Designing a minibinder against a putative HxlR family regulator

The target was a putative HxlR family transcriptional regulator from Mycobacteriales.

Target sequence: MSGKETLEADGSEATASDSERAARSGAAADRIAARADRLVEIEDLCDGAGSIRSALATVGGVWAMSVLIALRQGPMRYSELKRRVAGINDRMLSQTLQRFERDGLVERRPISVSSSREEYVLTDIGIEICTAVSEFVFVVMKLAPRVAVARTKFDAAE

Starting binder sequence: SRELEILARLVEEAFEKRAQKWDEYLQARANANAVEEDGSSSEAERERARREARRAYREYQRASEVYERLSKRHDELQERLARQ

Co-folded model of the target and the binder:
Amino acid sequence: MSGKETLEADGSEATASDSERAARSGAAADRIAARADRLVEIEDLCDGAGSIRSALATVGGVWAMSVLIALRQGPMRYSELKRRVAGINDRMLSQTLQRFERDGLVERRPISVSSSREEYVLTDIGIEICTAVSEFVFVVMKLAPRVAVARTKFDAAE
Amino acid sequence: SRELEILARLVEEAFEKRAQKWDEYLQARANANAVEEDGSSSEAERERARREARRAYREYQRASEVYERLSKRHDELQERLARQ
Repeated sequence: MSGKETLEADGSEATASDSERAARSGAAADRIAARADRLVEIEDLCDGAGSIRSALATVGGVWAMSVLIALRQGPMRYSELKRRVAGINDRMLSQTLQRFERDGLVERRPISVSSSREEYVLTDIGIEICTAVSEFVFVVMKLAPRVAVARTKFDAAE
Repeated sequence: SRELEILARLVEEAFEKRAQKWDEYLQARANANAVEEDGSSSEAERERARREARRAYREYQRASEVYERLSKRHDELQERLARQ
């Protein structure tokens, strides 16, 4: 019955079974390699001309992230952004938008042919960065209750 | 005032619709770009993707016009009530 397949199991059935195991092992290795490709080492942040640190400084704050998330909802005038991002003041909003324009995350365009007013819109670079920012903020929102508990515990130890 | 509260709610609903249409446009634009760059795509497929992106943009424009009109009404009412 399977005596021939014992030899073919060494060759053919084992080959098919080995191919299936190899395929599963290859898929697992691909997933591990994909995760390793996304790992960021501290040396990557400290290396080079500091351009990574500069980009991180541009997007790495509550006001910067809030403005990006607001602009993901569509083009907006300055006054609309100020209204949508609760608590932001003129100095912080104008500084944030200037940094975004300088780094190519945002651009200005006329609202219409008949208007001298401009609106801010995310560039393709800005959209890609905002996607990552949105995922980060979502994680923070999910963890916020646990952070609050930890903060309360720390404060109570005084 | 009640009138201002009702108008504010309508403005927010229009903003949400405008944001939905903007997102649909970004998705259609991304698809059109992908189809354009795909060497195996036919010209008919590329044209269809471009048409869908243009259609989505026009829908955004219409939603944006509604939002702008309601926003203008809300701002005018708020200013009028502040002068009383």

All structures and binding effects described here came from computation rather than experiment.

1. The replacements R29->K in the binder's first helix and E65->V in its second left predicted binding about the same. Lysine kept the positive charge and the salt bridge to target D124, while neither residue at position 65 touched the target consistently. The starting design remained the current lead.

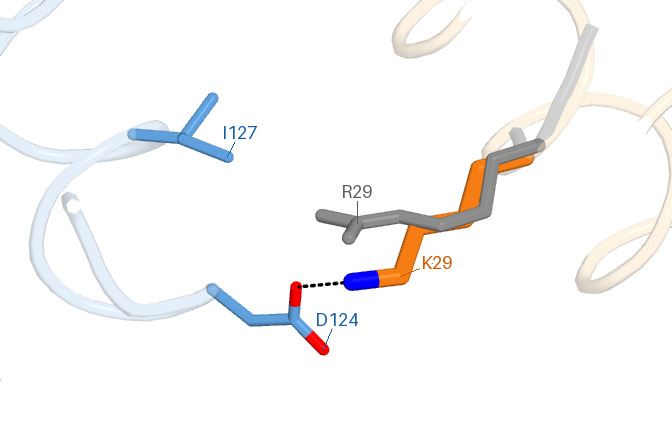
R29->K near target D124 and I127, with the old side chain in gray, the new one in orange and the target's residues in blue. Only one of the repeated predictions is pictured each time, with dashes for its possible hydrogen bonds; the text goes by what most predictions agree on, which may be fewer bonds.

2. W22->I, in the first helix, was predicted to weaken binding greatly. The tryptophan had lain against target Q73, G74, P75 and V121, and without it the binder could not be placed reliably. Isoleucine is also hydrophobic, but probably too small to replace that broad ring.

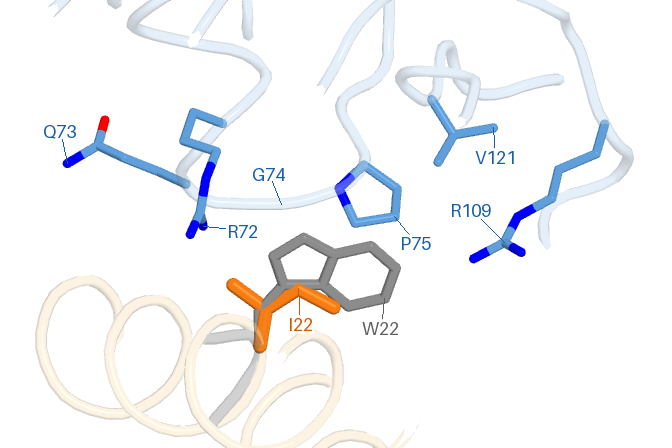
W22->I laid onto the current lead's pose, near target Q73, G74, P75 and V121.

3. The first-helix replacement R18->A was computed to be unfavorable. Arginine had donated a hydrogen bond to the backbone of target P75, which alanine's methyl group cannot do. Binder Y67 also lost its packing against target E80, so the cost may have extended beyond one bond.

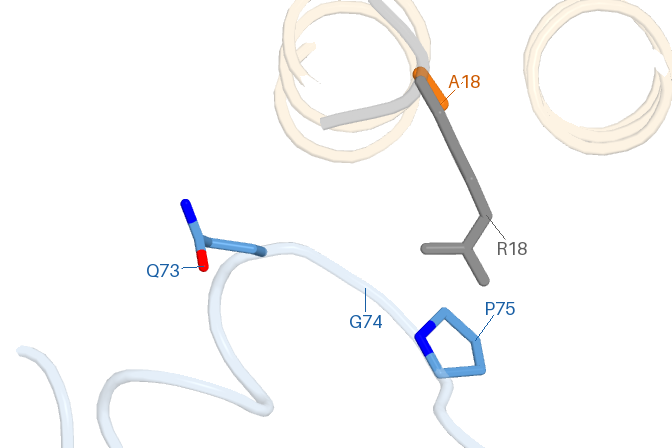
R18->A beside target Q73, G74 and P75.

4. With W22->S, the variant scored far below the current lead and had no dependable binding position. Small, polar serine offered little surface to the target patch around P75 and V121. Together with the isoleucine result, this suggested that the site needed a large, flat side chain.

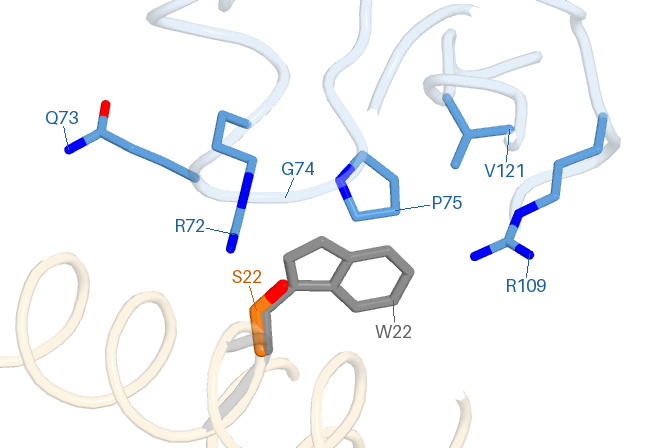
W22->S laid onto the current lead's pose, near target Q73, G74, P75 and V121.

5. Combining K17->E in the first helix with E68->D in the second had a neutral predicted effect. Position 17 made no lasting contact either way. Binder E68 had paired with target R77, close to the like charge of target E80. In a shifted pose, the shorter D68 met the target loop containing I111, hydrogen bonding to S112 and S115 and forming a salt bridge with R117. Losses elsewhere, including binder D23's bridge to target R72, may have offset these gains, and neither replacement was kept.

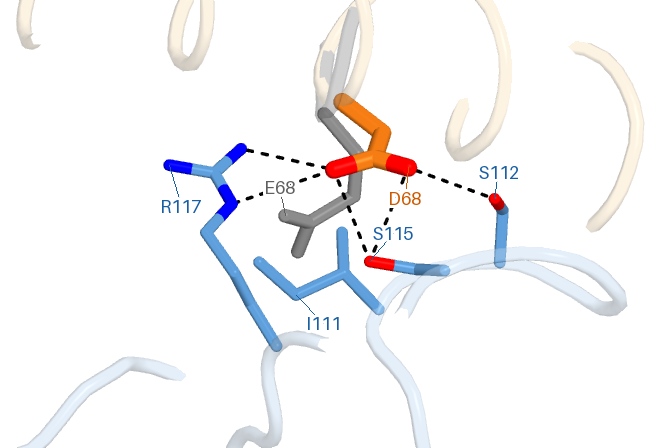
E68->D near target I111, S112, S115 and R117, with the old binder laid onto the new pose.

6. The variant carrying F15->N and D23->W, both in the first helix, was predicted to bind more weakly. F15 had rested against target Q73, M76 and R84, whereas asparagine only grazed target E80. Tryptophan gave up D23's salt bridge to target R72 and found no stable partner. The pose moved, and binder E12 lost its bridge to target R84. Either replacement could have been responsible.

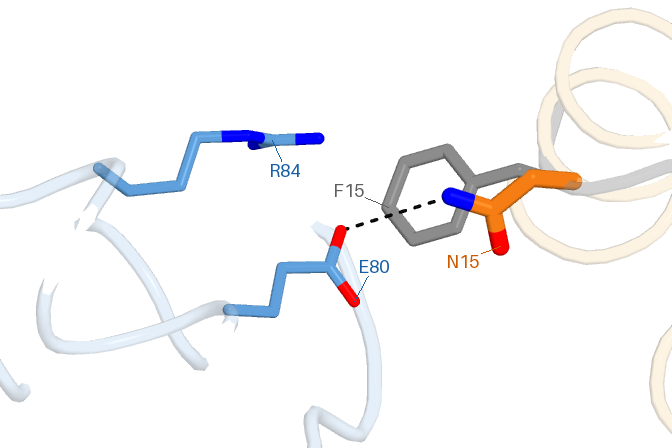
F15->N near target E80 and R84, with the old binder laid onto the new pose.

7. For F15->M with E68->Q, the predicted effect was negative. Flexible methionine only brushed target M76 and R84, where the ring had fitted closely, and uncharged glutamine lost the salt bridge to target R77. Binder E12 again parted from target R84. Both positions lost contacts, so their shares of the cost could not be separated.

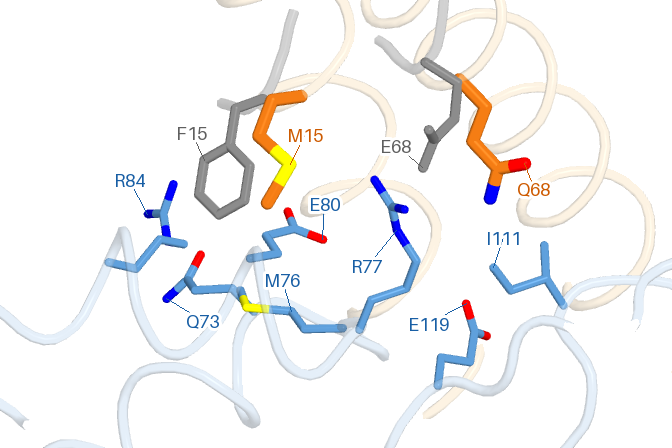
F15->M and E68->Q among target Q73, M76, R77, E80 and R84.

8. F15->H scored about level with the current lead. Histidine lay against target Q73 and R84 and hydrogen bonded to both, although the contact with target M76 was gone. A flat ring, even a polar one, seemed to suit this partly charged site. With no predicted gain, F15 stayed.

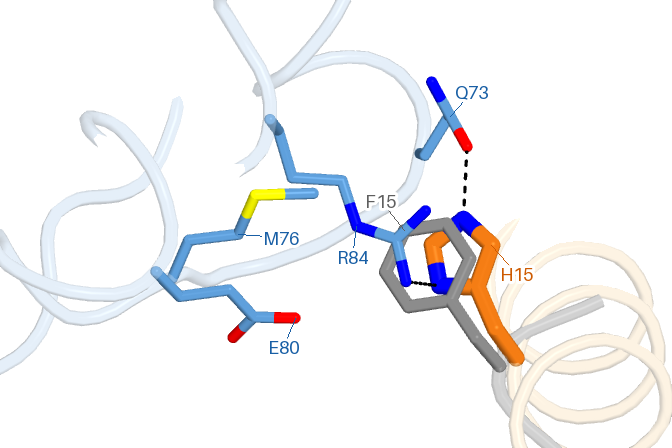
F15->H near target Q73, M76, E80 and R84.

9. Pairing F15->E with Y60->M, in the second helix, was computed to be strongly unfavorable, and no trustworthy complex emerged. The variant lacked both the ring beside target M76 and the tyrosine that had touched target P75. Glutamate might also have been repelled by target E80, but its effect was not isolated.

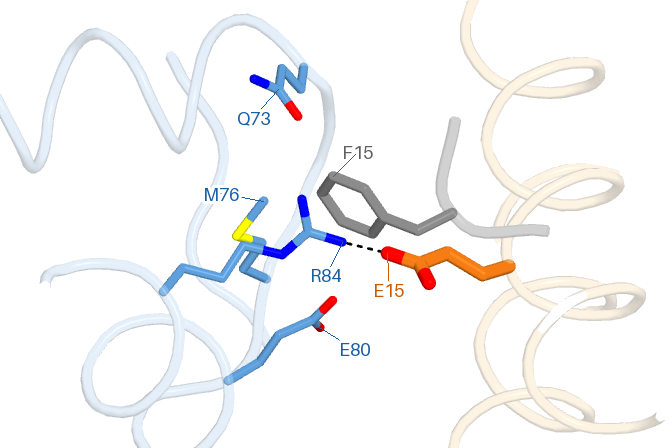
F15->E near target Q73, M76, E80 and R84.

10. A19->P was predicted to weaken binding sharply. Alanine had sat against target Q73, which proline scarcely reached. The pose shifted, pulling binder F15 off target Q73 and M76 and breaking binder E12's bridge to target R84. Proline lacks the backbone NH needed within a helix, so it probably distorted the first helix.

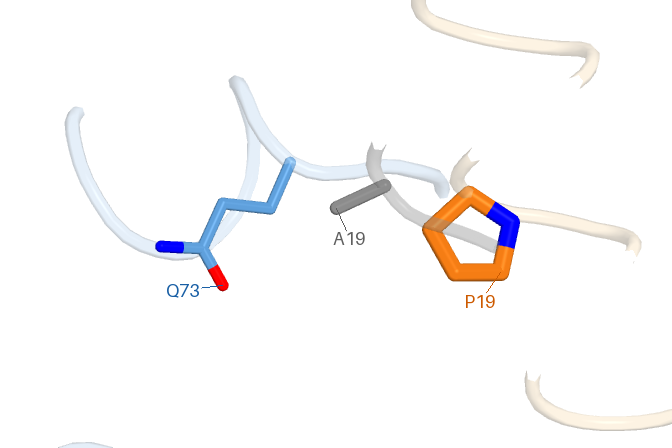
A19->P beside target Q73.

11. R18->D together with A19->Y scored far below the current lead, with the binder's placement left uncertain. Aspartate could not donate arginine's hydrogen bond to the backbone of target P75, and tyrosine may have crowded target Q73. Either problem could have disturbed this part of the first helix.

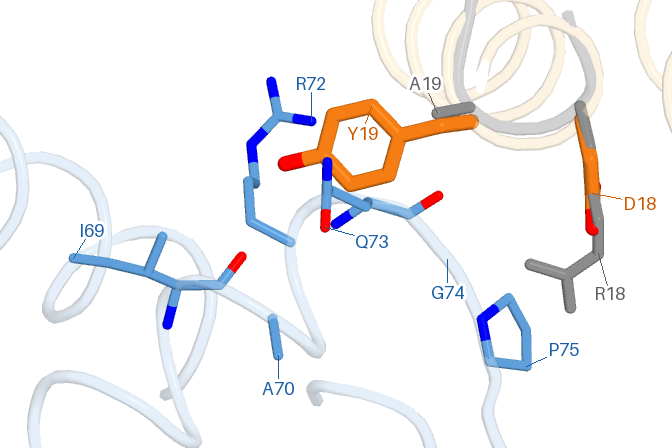
R18->D and A19->Y laid onto the current lead's pose, near target R72, Q73, G74 and P75.

12. The predicted effect of A19->T with R29->I was negative. Threonine preserved the contact with target Q73, but isoleucine lost the salt bridge to target D124, and binder Y67 came away from target E80. Since lysine had been tolerated at position 29, the missing charge was a plausible cause, though threonine may have contributed.

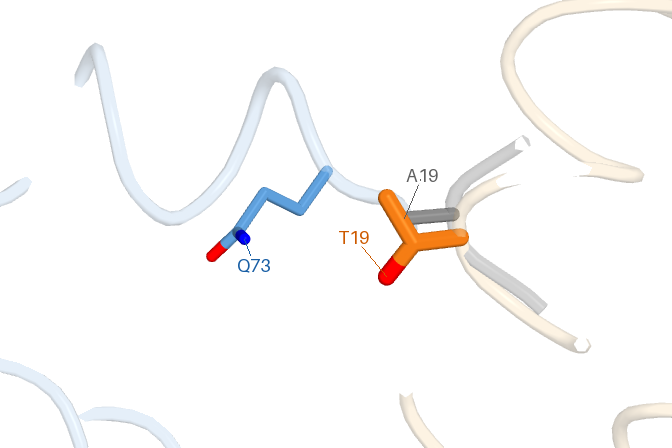
A19->T beside target Q73.

13. A variant with R29->F and, in the second helix, Y67->F was predicted to bind much more weakly. No reliable pose was found. The replacements removed the charge that had paired with target D124 and the hydroxyl that had hydrogen bonded to target E80. Losing polar partners for both acidic residues may have been the cause.

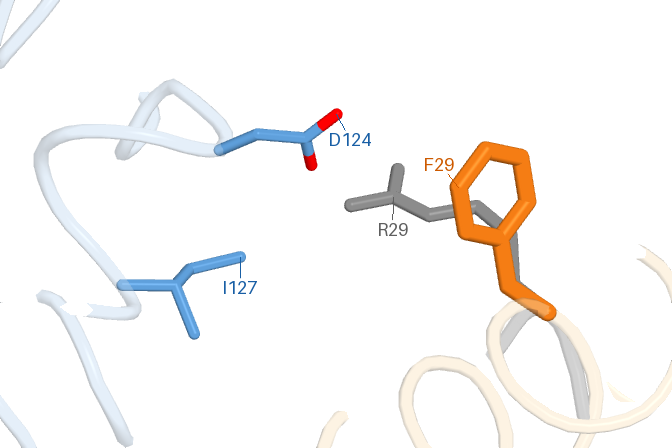
R29->F laid onto the current lead's pose, near target D124 and I127.

14. Y60->F combined with E68->D was predicted to bind more tightly and became the current lead. Phenylalanine kept the contact with target P75. As the pose shifted, D68 exchanged the bridge to target R77 for one to R117, lay against I111, and hydrogen bonded to S112 and S115. Binder R18 gained a salt bridge to target E119, while binder Y67 lost its hydrogen bond to target E80. The loop contacts looked helpful, but D68 had brought no net gain alongside K17->E, so the credit belonged to the pair.

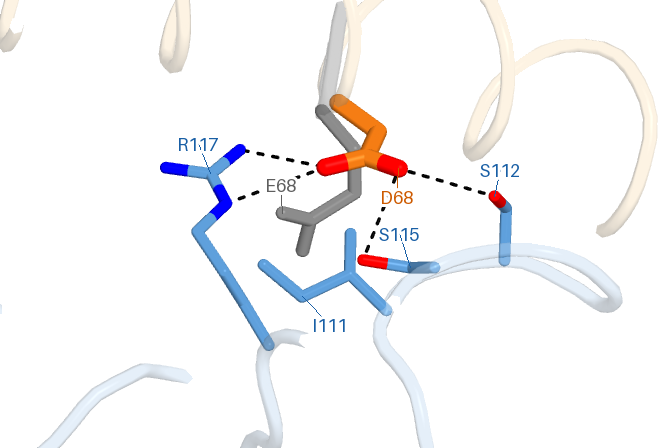
E68->D near target I111, S112, S115 and R117, with the old binder laid onto the new pose.

15. F60->V, made on that new design, was computed to be favorable. Valine made no persistent contact where the ring had touched target P75, and binder D23 lost its salt bridge to target R72. These contacts did not explain the gain, although they suggested that both interactions were dispensable in this pose. The variant became the current lead, carrying V60 and D68.

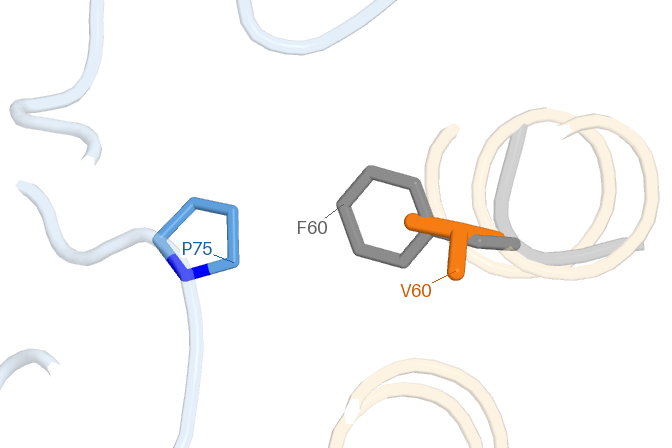
F60->V near target P75.

16. A19->R was predicted to weaken binding. Like alanine in the current lead, arginine only skimmed target Q73. The pose moved, however, and binder R18 traded target E119 for E80, close to the like charge of target R84. Binder F15 lost contact with target E80, and binder Y67 with target I111. The long side chain apparently unsettled its neighbors without gaining a partner.

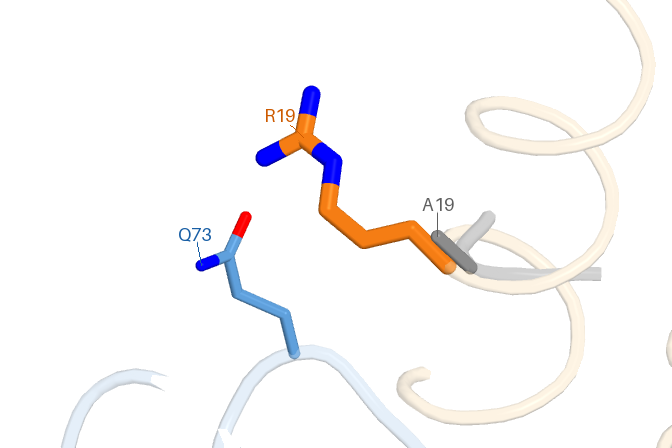
A19->R beside target Q73.

17. L26->F, in the first helix, scored far below the current lead. Phenylalanine touched target R72 and I127 just as leucine had, but the pose shifted and binder D68 lost its packing against target S112. Binder D23 regained its bridge to target R72. These small changes hardly explained so large a drop, though the bulkier ring may have fitted poorly. L26 was retained.

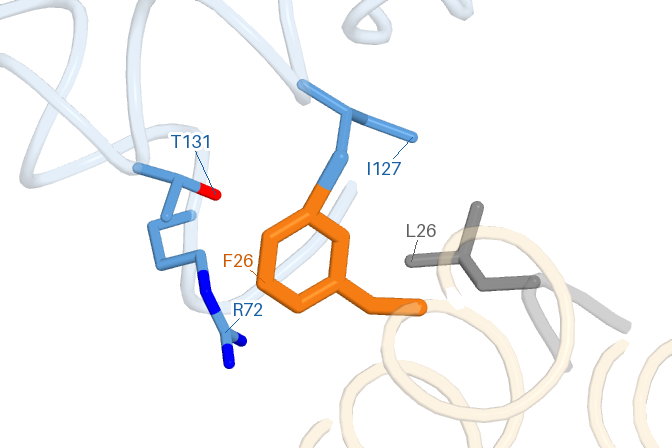
L26->F near target R72, I127 and T131.

The best design was variant 15, which differed from the start by Y60->V and E68->D and was predicted to bind far more tightly, with a confidently modelled interface.

Final binder sequence: SRELEILARLVEEAFEKRAQKWDEYLQARANANAVEEDGSSSEAERERARREARRAYREVQRASEVYDRLSKRHDELQERLARQ

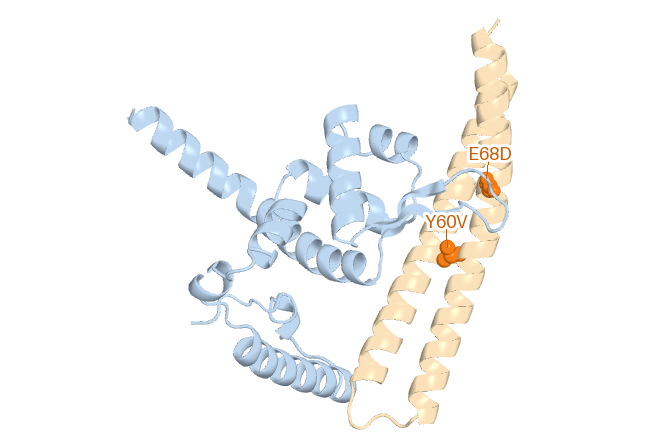
The final complex, with the target in pale blue, the binder in pale orange and the side chains from Y60->V and E68->D as orange spheres.

On the binder's first helix, the predictions favored tryptophan at position 22 over target Q73, G74, P75 and V121, with arginine at 18 reaching the target's P75 backbone and E119. They also favored a flat ring at 15 beside target R84, a small alanine at 19, and leucine at 26 against target R72 and I127. A positive charge at 29 appeared to suit target D124, although that position was never varied alone.

On the second helix, the predictions favored valine over phenylalanine at 60, combined with aspartate at 68 facing target S112, S115 and R117. In the final model, binder E12 also paired with target R84, and binder D75 with target R77 and R117, but neither position was tested. The changes to avoid, by these predictions, were shrinking W22 or R18, putting proline or arginine at 19, and enlarging L26 to phenylalanine.